# Mutations in a helical minibinder against a Kiloniella cupin

The surface that the binder covers on its target, a cupin from Kiloniella, is a patch of β-strands and adjoining loops with a mixture of acidic, basic, polar and hydrophobic side chains. The 66-residue binder lays two helices across it. All structures here are computed, and every change in binding is a prediction rather than a measurement.

Target sequence: MSDRNVVNLPGALDQVTAHWSPKVLARVNDQFVKIAKIKNELVWHKHDNEDELFYIIKGQLLMQYEDKTIELNEGDMHVVPKGVMHNPVAKEECWIMLVEPVTTAHTGDVITDRTRSLEDQMQT

Starting binder sequence: SLKDLSPEQKKVMKLFLRKESVFYIMARSDYRKEREETGSKEAAAKEKESSAIIGYIEYMLRILNQ

Computed backbone of the complex, before any changes:
């Protein structure tokens, strides 16, 4: 029953122990559906070629842009446009679902992508 | 005036304003919850005040980003 492509998002997130470490749950065409737990501040960054959808499963996320900050609460959905500098902030642990293109992983530059996302986080 | 700040002064001011924005957004969220739970007119007024402060912060950020 549970193996018929049904994913319980809170249950899947209970298995996630690290912050800022997205886990791929599914692929829909050229998009990955990922989950993550986040806390504190990531880093100011942008994705030149990818729009990125955030859905708030639990908690609150403050998405900072250069001249405004968007408040995202449980059940809110927000698309970060490609090419736009942003910085996600969560005072308390926030559970999110992400939808974003698979295209960068397909190019084979996994080291560069992994290096930017994880190592930049450790600097803040 | 904000336009006359040096590039380094603008960086520091933007950092400050972005941190202040987080504080007031969180304060607004707390006042909203109080208003929704109790109907408090004082919470509603503070929620509105927080929104105004956030708006002014964002206006200043727009000027600094020009």

Each round mutates the working design, meaning the best design so far, and is judged against it.

## Round 1: R18S, L61S and R62K

On the binder's first helix, R18 lies against target W44 and E66 and has backbone-mediated hydrogen bonds with Q64 and E66. On its second helix, L61 and R62 rest on target D67. In the prediction, the triple mutant looks like a large step backward, and it is dropped. No reliable bound arrangement emerges. The small serines probably remove support from the target's loops, although the three effects cannot be separated.

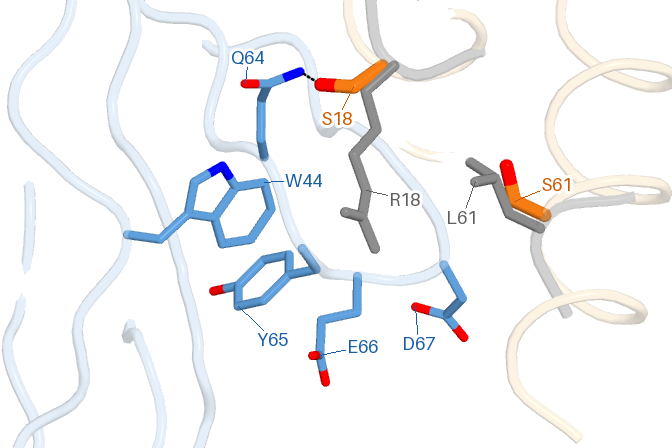
R18S and L61S are shown with old side chains in gray, new ones in orange, and target W44, Q64, Y65, E66 and D67 in blue. Throughout, dashed lines are the polar contacts of just the one model drawn; the discussion ignores those that don't recur across predictions.

## Round 2: I25H and R28N

Binder I25 sits against target L62, T69 and E71, and binder R28 forms a salt bridge with E71. Modelled in the complex, the variant is seemingly a weaker binder and is set aside. H25 still touches L62 and T69 and hydrogen-bonds to the T69 backbone, but N28 has no lasting partner. New hydrogen bonds from binder S21, S29 and E58 apparently fail to offset the packing and charge pairing lost at target E71.

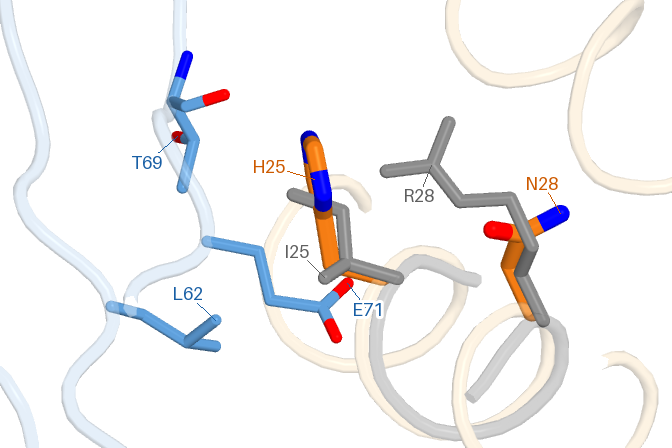
I25H and R28N are shown with target L62, T69 and E71.

## Round 3: R18K and S29N

Binder R18 engages target W44, Q64 and E66, while binder S29 hydrogen-bonds to target Q60. Together the mutations are predicted to weaken binding, and neither is kept. K18 retains W44 and Q64 and forms a salt bridge with E66, but lacks arginine's bond to the E66 backbone. N29 turns to target E71. Binder K19 gains a salt bridge with target E41, while binder V22 and R32 lose target L62 and E71, respectively. These scattered losses may outweigh the gains.

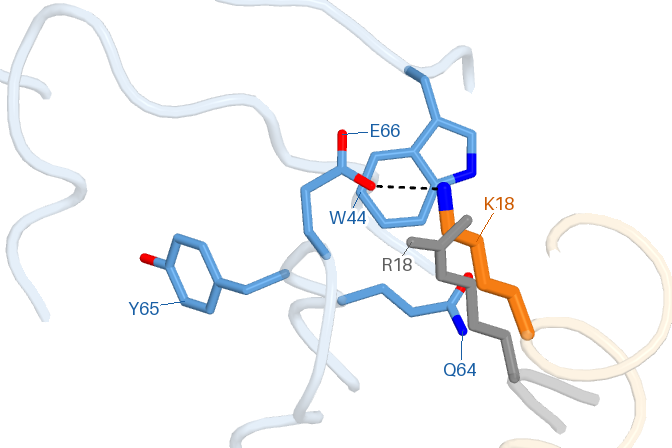
R18K is shown with target W44, Q64, Y65 and E66.

## Round 4: A52R

Binder A52, on the second helix, has no persistent contact with the target. A52R is expected to leave the binder holding about as tightly, so the working design stands. The arginine finds no target partner either, which probably explains the indifference.

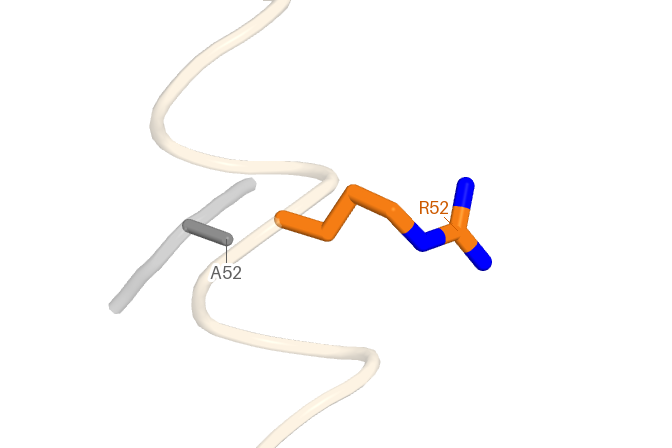
A52R is shown, with no target residue close enough to draw.

## Round 5: S29Q and N65R

Binder S29 hydrogen-bonds to target Q60, and binder N65 to the backbone of target E66. Checked computationally, the pair looks like a wash and is not adopted. Q29 bonds to target Q60 and E71, and R65 forms salt bridges with target E66 and D67. Binder R32, however, loses its bridge to E71, which may cancel the benefit.

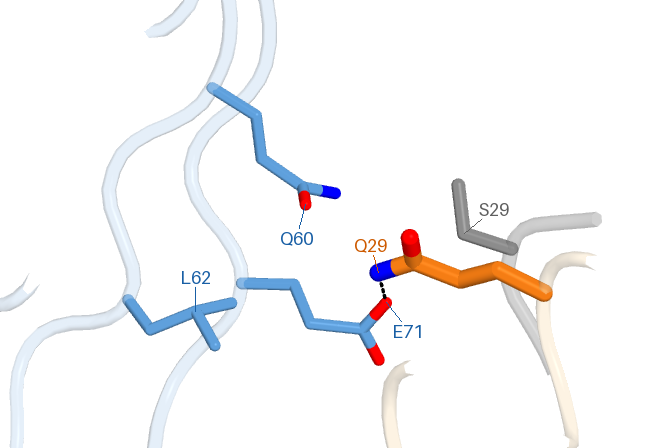
S29Q is shown with target Q60, L62 and E71.

## Round 6: R32A

Binder R32, on the first helix, pairs with the carboxylate of target E71. The alanine mutant looks like a step backward in predicted binding and is discarded. A32 makes no sustained contact, and binder S29 loses target Q60, although binder E58 gains a bond to the target T69 backbone. The long, positive side chain seems to secure this end of the interface.

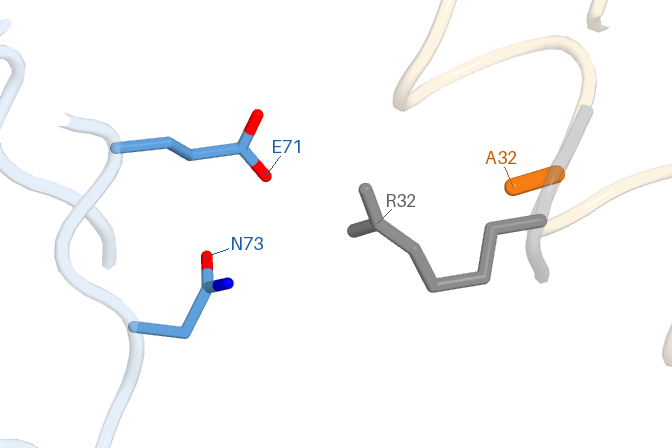
R32A is shown with target E71 and N73.

## Round 7: L61G

Binder L61 leans on D67 in a target loop. The modelled glycine variant is seemingly a far weaker binder and is rejected. It cannot be placed on the target with confidence. Glycine removes the side chain and tends to destabilize helices, and either effect could be responsible.

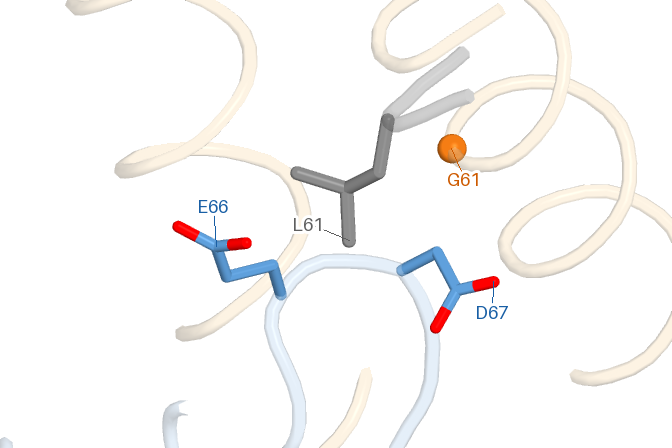
L61G is shown with target E66 and D67.

## Round 8: M26Y

Binder M26, on the first helix, contacts target L62 and K91. M26Y is predicted to strengthen binding and enters the working design. The tyrosine keeps both partners and adds a hydrogen bond to the K91 backbone, while binder E58 gains one to the target T69 backbone. The ring plausibly preserves methionine's nonpolar packing while carrying a hydroxyl within reach of the loop.

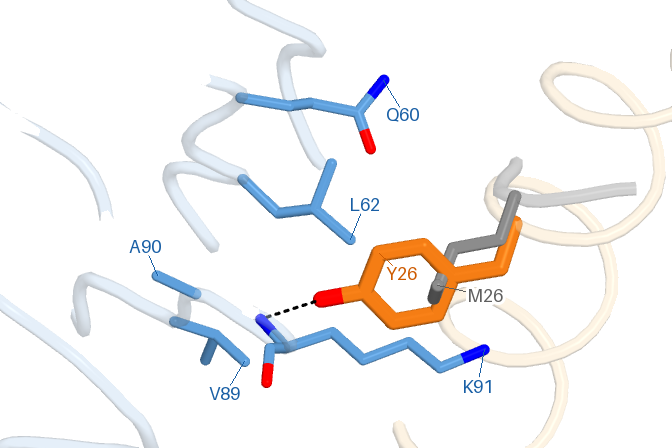
M26Y is shown with target Q60, L62, V89, A90 and K91.

## Round 9: K41E and N65I

On the binder's second helix, K41 has no regular target partner, and N65 hydrogen-bonds to the target E66 backbone. The mutations are expected to leave the binder holding more tightly, and both are carried forward. Binder E41 stays out of contact, whereas I65 nestles against target E66 and D67. Binder E58 loses its bond to target T69. Nonpolar packing may suit this loop better than the asparagine's hydrogen bond, but the charge reversal could also contribute.

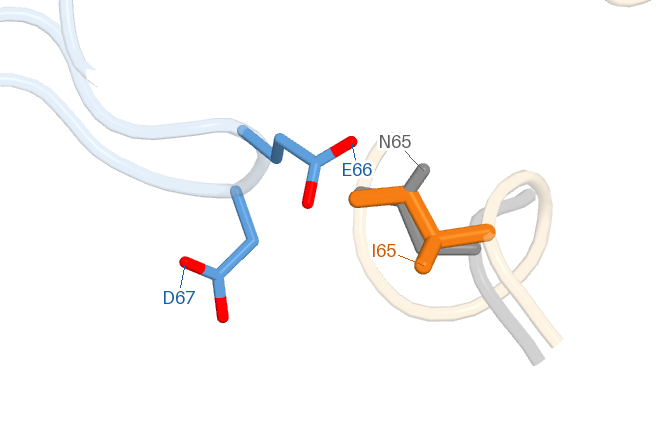
N65I is shown with target E66 and D67.

## Round 10: S21N, F23N and A45K

Binder S21 only grazes target T69, and binder F23 and A45 make no consistent contact. By computation the combination looks like an upgrade, and it becomes the working design. N21 hydrogen-bonds to T69, and binder E58 regains the T69 backbone, while N23 and K45 remain unengaged. Asparagine's longer reach is a plausible cause, though no variant isolates it.

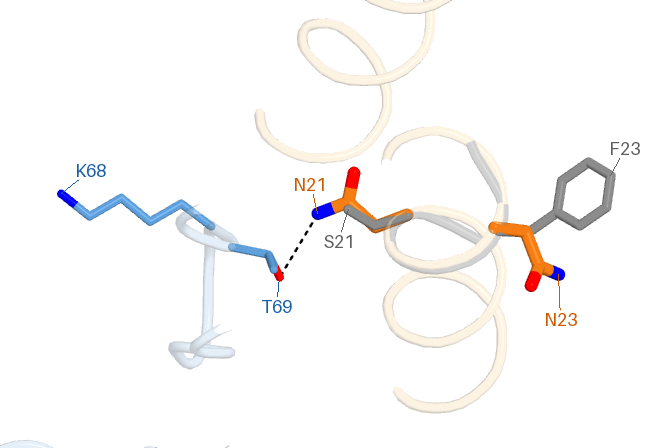
S21N and F23N are shown with target K68 and T69.

## Round 11: R18N, V22M and Y26Q

Along the binder's first helix, R18 contacts target W44 and E66, V22 contacts target L62 and Q64, and Y26 contacts target L62 and K91. The mutant looks like a major setback in predicted binding and is dropped. M22 extends its contacts to target T69 and V89, but N18 and Q26 merely brush the surface, and binder N21 loses its bond to T69. Extra packing in the middle apparently cannot replace the large side chains on either side.

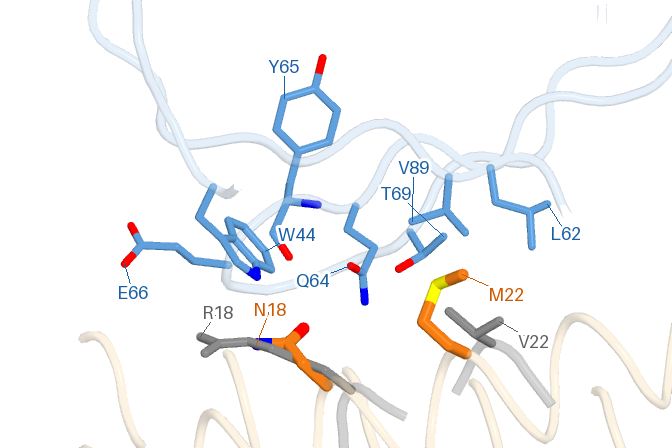
V22M and R18N are shown with target W44, L62, Q64, E66, T69 and V89.

## Round 12: R18A and L61M

Binder R18 rests on target W44 and E66, and binder L61 on target D67. Modelled with the target, this variant seems to bind more weakly and is not retained. M61 maintains the D67 contact, while A18 only skims target Q64. Losing the arginine is therefore the likelier cause.

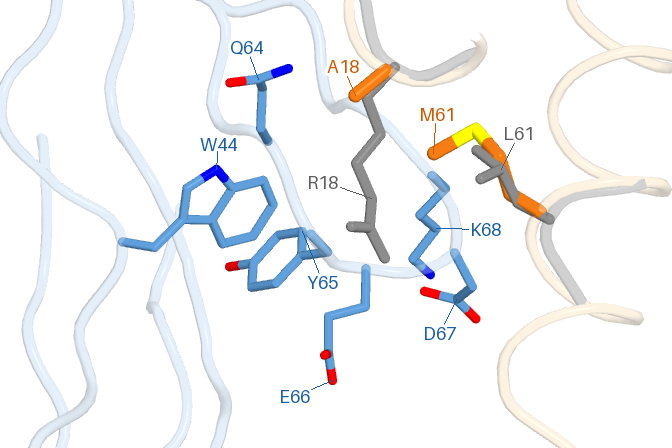
R18A and L61M are shown with target W44, Q64, Y65, E66, D67 and K68.

## Round 13: R32V, E58R and L61R

Binder R32 pairs with target E71. Binder E58 touches target D67 and K68 and bonds to the T69 backbone, and binder L61 also touches D67. These mutations are predicted to weaken binding greatly and are rejected. The binder docks differently, with R58 on target W44, R61 paired with target E41, and V32 unengaged. The new contacts seem a poor substitute for those that supported the earlier orientation.

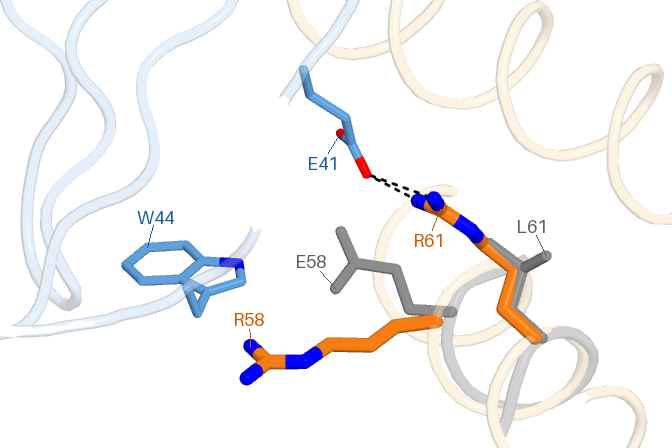
E58R and L61R are shown with target E41 and W44, with the old binder overlaid on the new pose.

## Round 14: R32K

Binder R32 forms a salt bridge with target E71. R32K is expected to leave the binder holding less tightly, so arginine stays. The lysine makes no stable contact despite its matching charge. Arginine's longer reach and broad guanidinium group are probably needed to engage this glutamate.

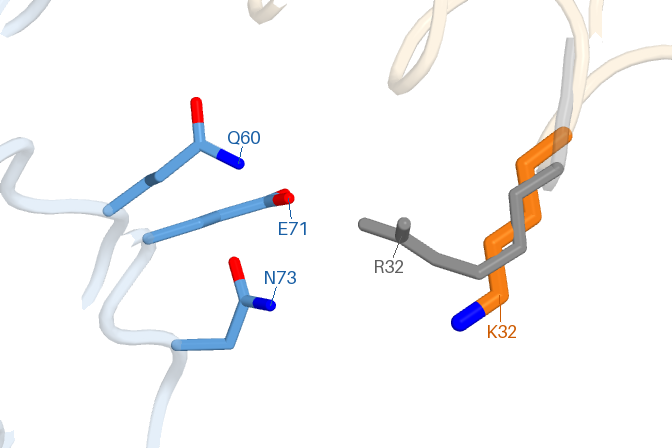
R32K is shown with target Q60, E71 and N73.

## Round 15: Y26F, K45A and S51A

Binder Y26 lies on target L62 and K91 and bonds to the K91 backbone, while binder K45 and S51 have no fixed target partners. The computed result looks like a severe downgrade, and the working design is unchanged. The binder shifts, and none of the new residues holds a contact. The missing hydroxyl may matter, but methionine sat here without one, so the contacts do not fully explain the size of the loss.

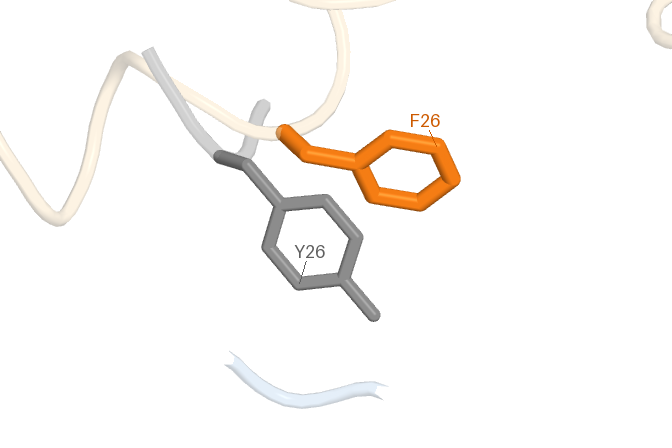
Y26F is shown with the old binder overlaid on the new pose and no target residue close enough to draw.

## Round 16: I25P, E58N and L61I

Binder I25 covers target L62, T69 and E71, while binder E58 and L61 together line the target from D67 to T69. In the prediction, the mutant looks like a long step backward and is discarded. No dependable docking is found. Proline is a natural suspect because it disrupts helical hydrogen bonding, but the other mutations may share responsibility.

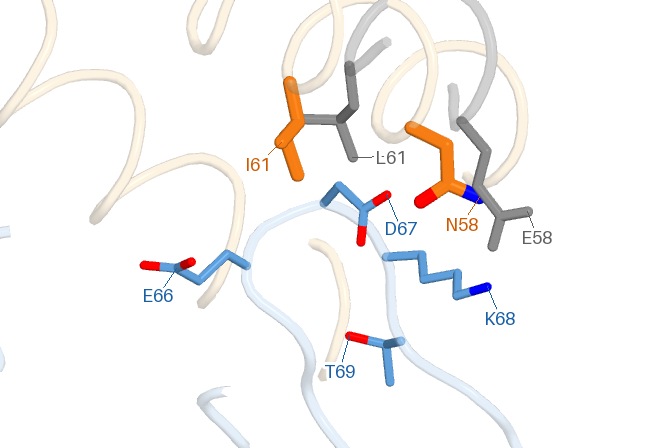
E58N and L61I are shown with target E66, D67, K68 and T69.

## Round 17: N21Y, L61Y and I65R

Binder N21 hydrogen-bonds to target T69, and binder L61 and I65 press against target D67. The modelled variant is seemingly a much weaker binder and is set aside. Its position on the target is uncertain. Since arginine at binder position 65 is tolerated in round 5, albeit in a different background, crowding by the bulky tyrosines is the more plausible explanation.

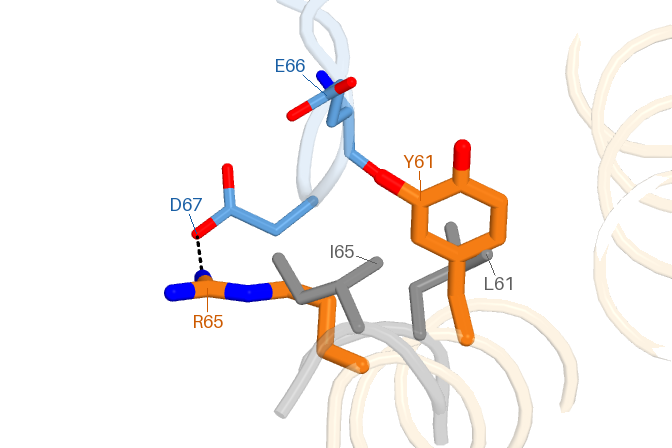
L61Y and I65R are shown with target E66 and D67.

## Round 18: Y26D and R32K

Binder Y26 engages target L62 and K91, and binder R32 pairs with target E71. The mutations are predicted to weaken binding sharply, and neither is kept. D26 scarcely reaches L62 and K91, K32 has no steady partner, and binder S29 switches from target Q60 to E71. R32K alone costs less, which suggests that a short, charged aspartate adds to the damage by failing to cover the target's leucine.

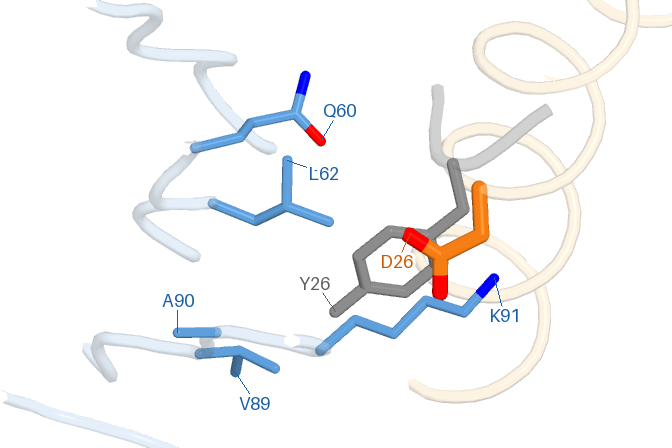
Y26D is shown with target Q60, L62, V89, A90 and K91.

## The final design: S21N, F23N, M26Y, K41E, A45K and N65I

The best design overall is that of round 10, which also carries the mutations of rounds 8 and 9. It is predicted to bind far better than the starting design, and its interface is modelled with confidence.

Final binder sequence: SLKDLSPEQKKVMKLFLRKENVNYIYARSDYRKEREETGSEEAAKKEKESSAIIGYIEYMLRILIQ

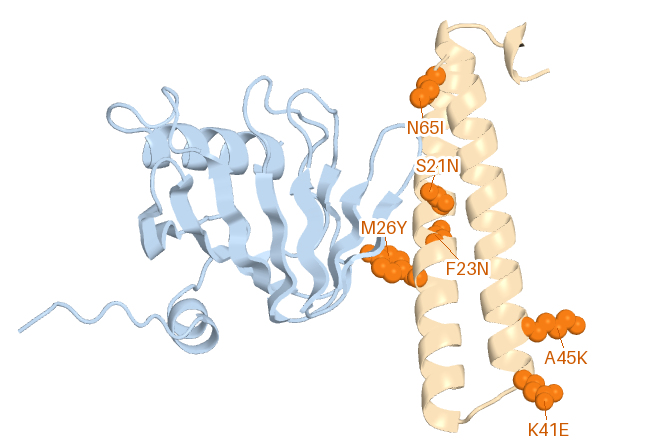
The final complex is shown with the target in pale blue, the binder in pale orange, and side chains that differ from the start as orange spheres.

On the binder's first helix, the predictions favor nonpolar V22 and I25 over target L62, beside a tyrosine at 26 that both packs and bonds to the target K91 backbone. Arginines flank this core, with R18 against target W44 and E66, and R28 and R32 paired with target E71. At position 32, even lysine falls short. Compact polar side chains, N21 and S29, supply hydrogen bonds to target T69 and Q60.

On the second helix, the predictions favor packing around target D67 through binder E58, L61, R62 and I65, with medium-sized nonpolar side chains at 61 and 65 despite the loop's acidity. They disfavor glycine at 61 and shortening R32. On the less direct evidence of combined mutations, they also argue against replacing R18 or Y26, putting proline in the first helix, and placing serine, arginine or tyrosine at 61.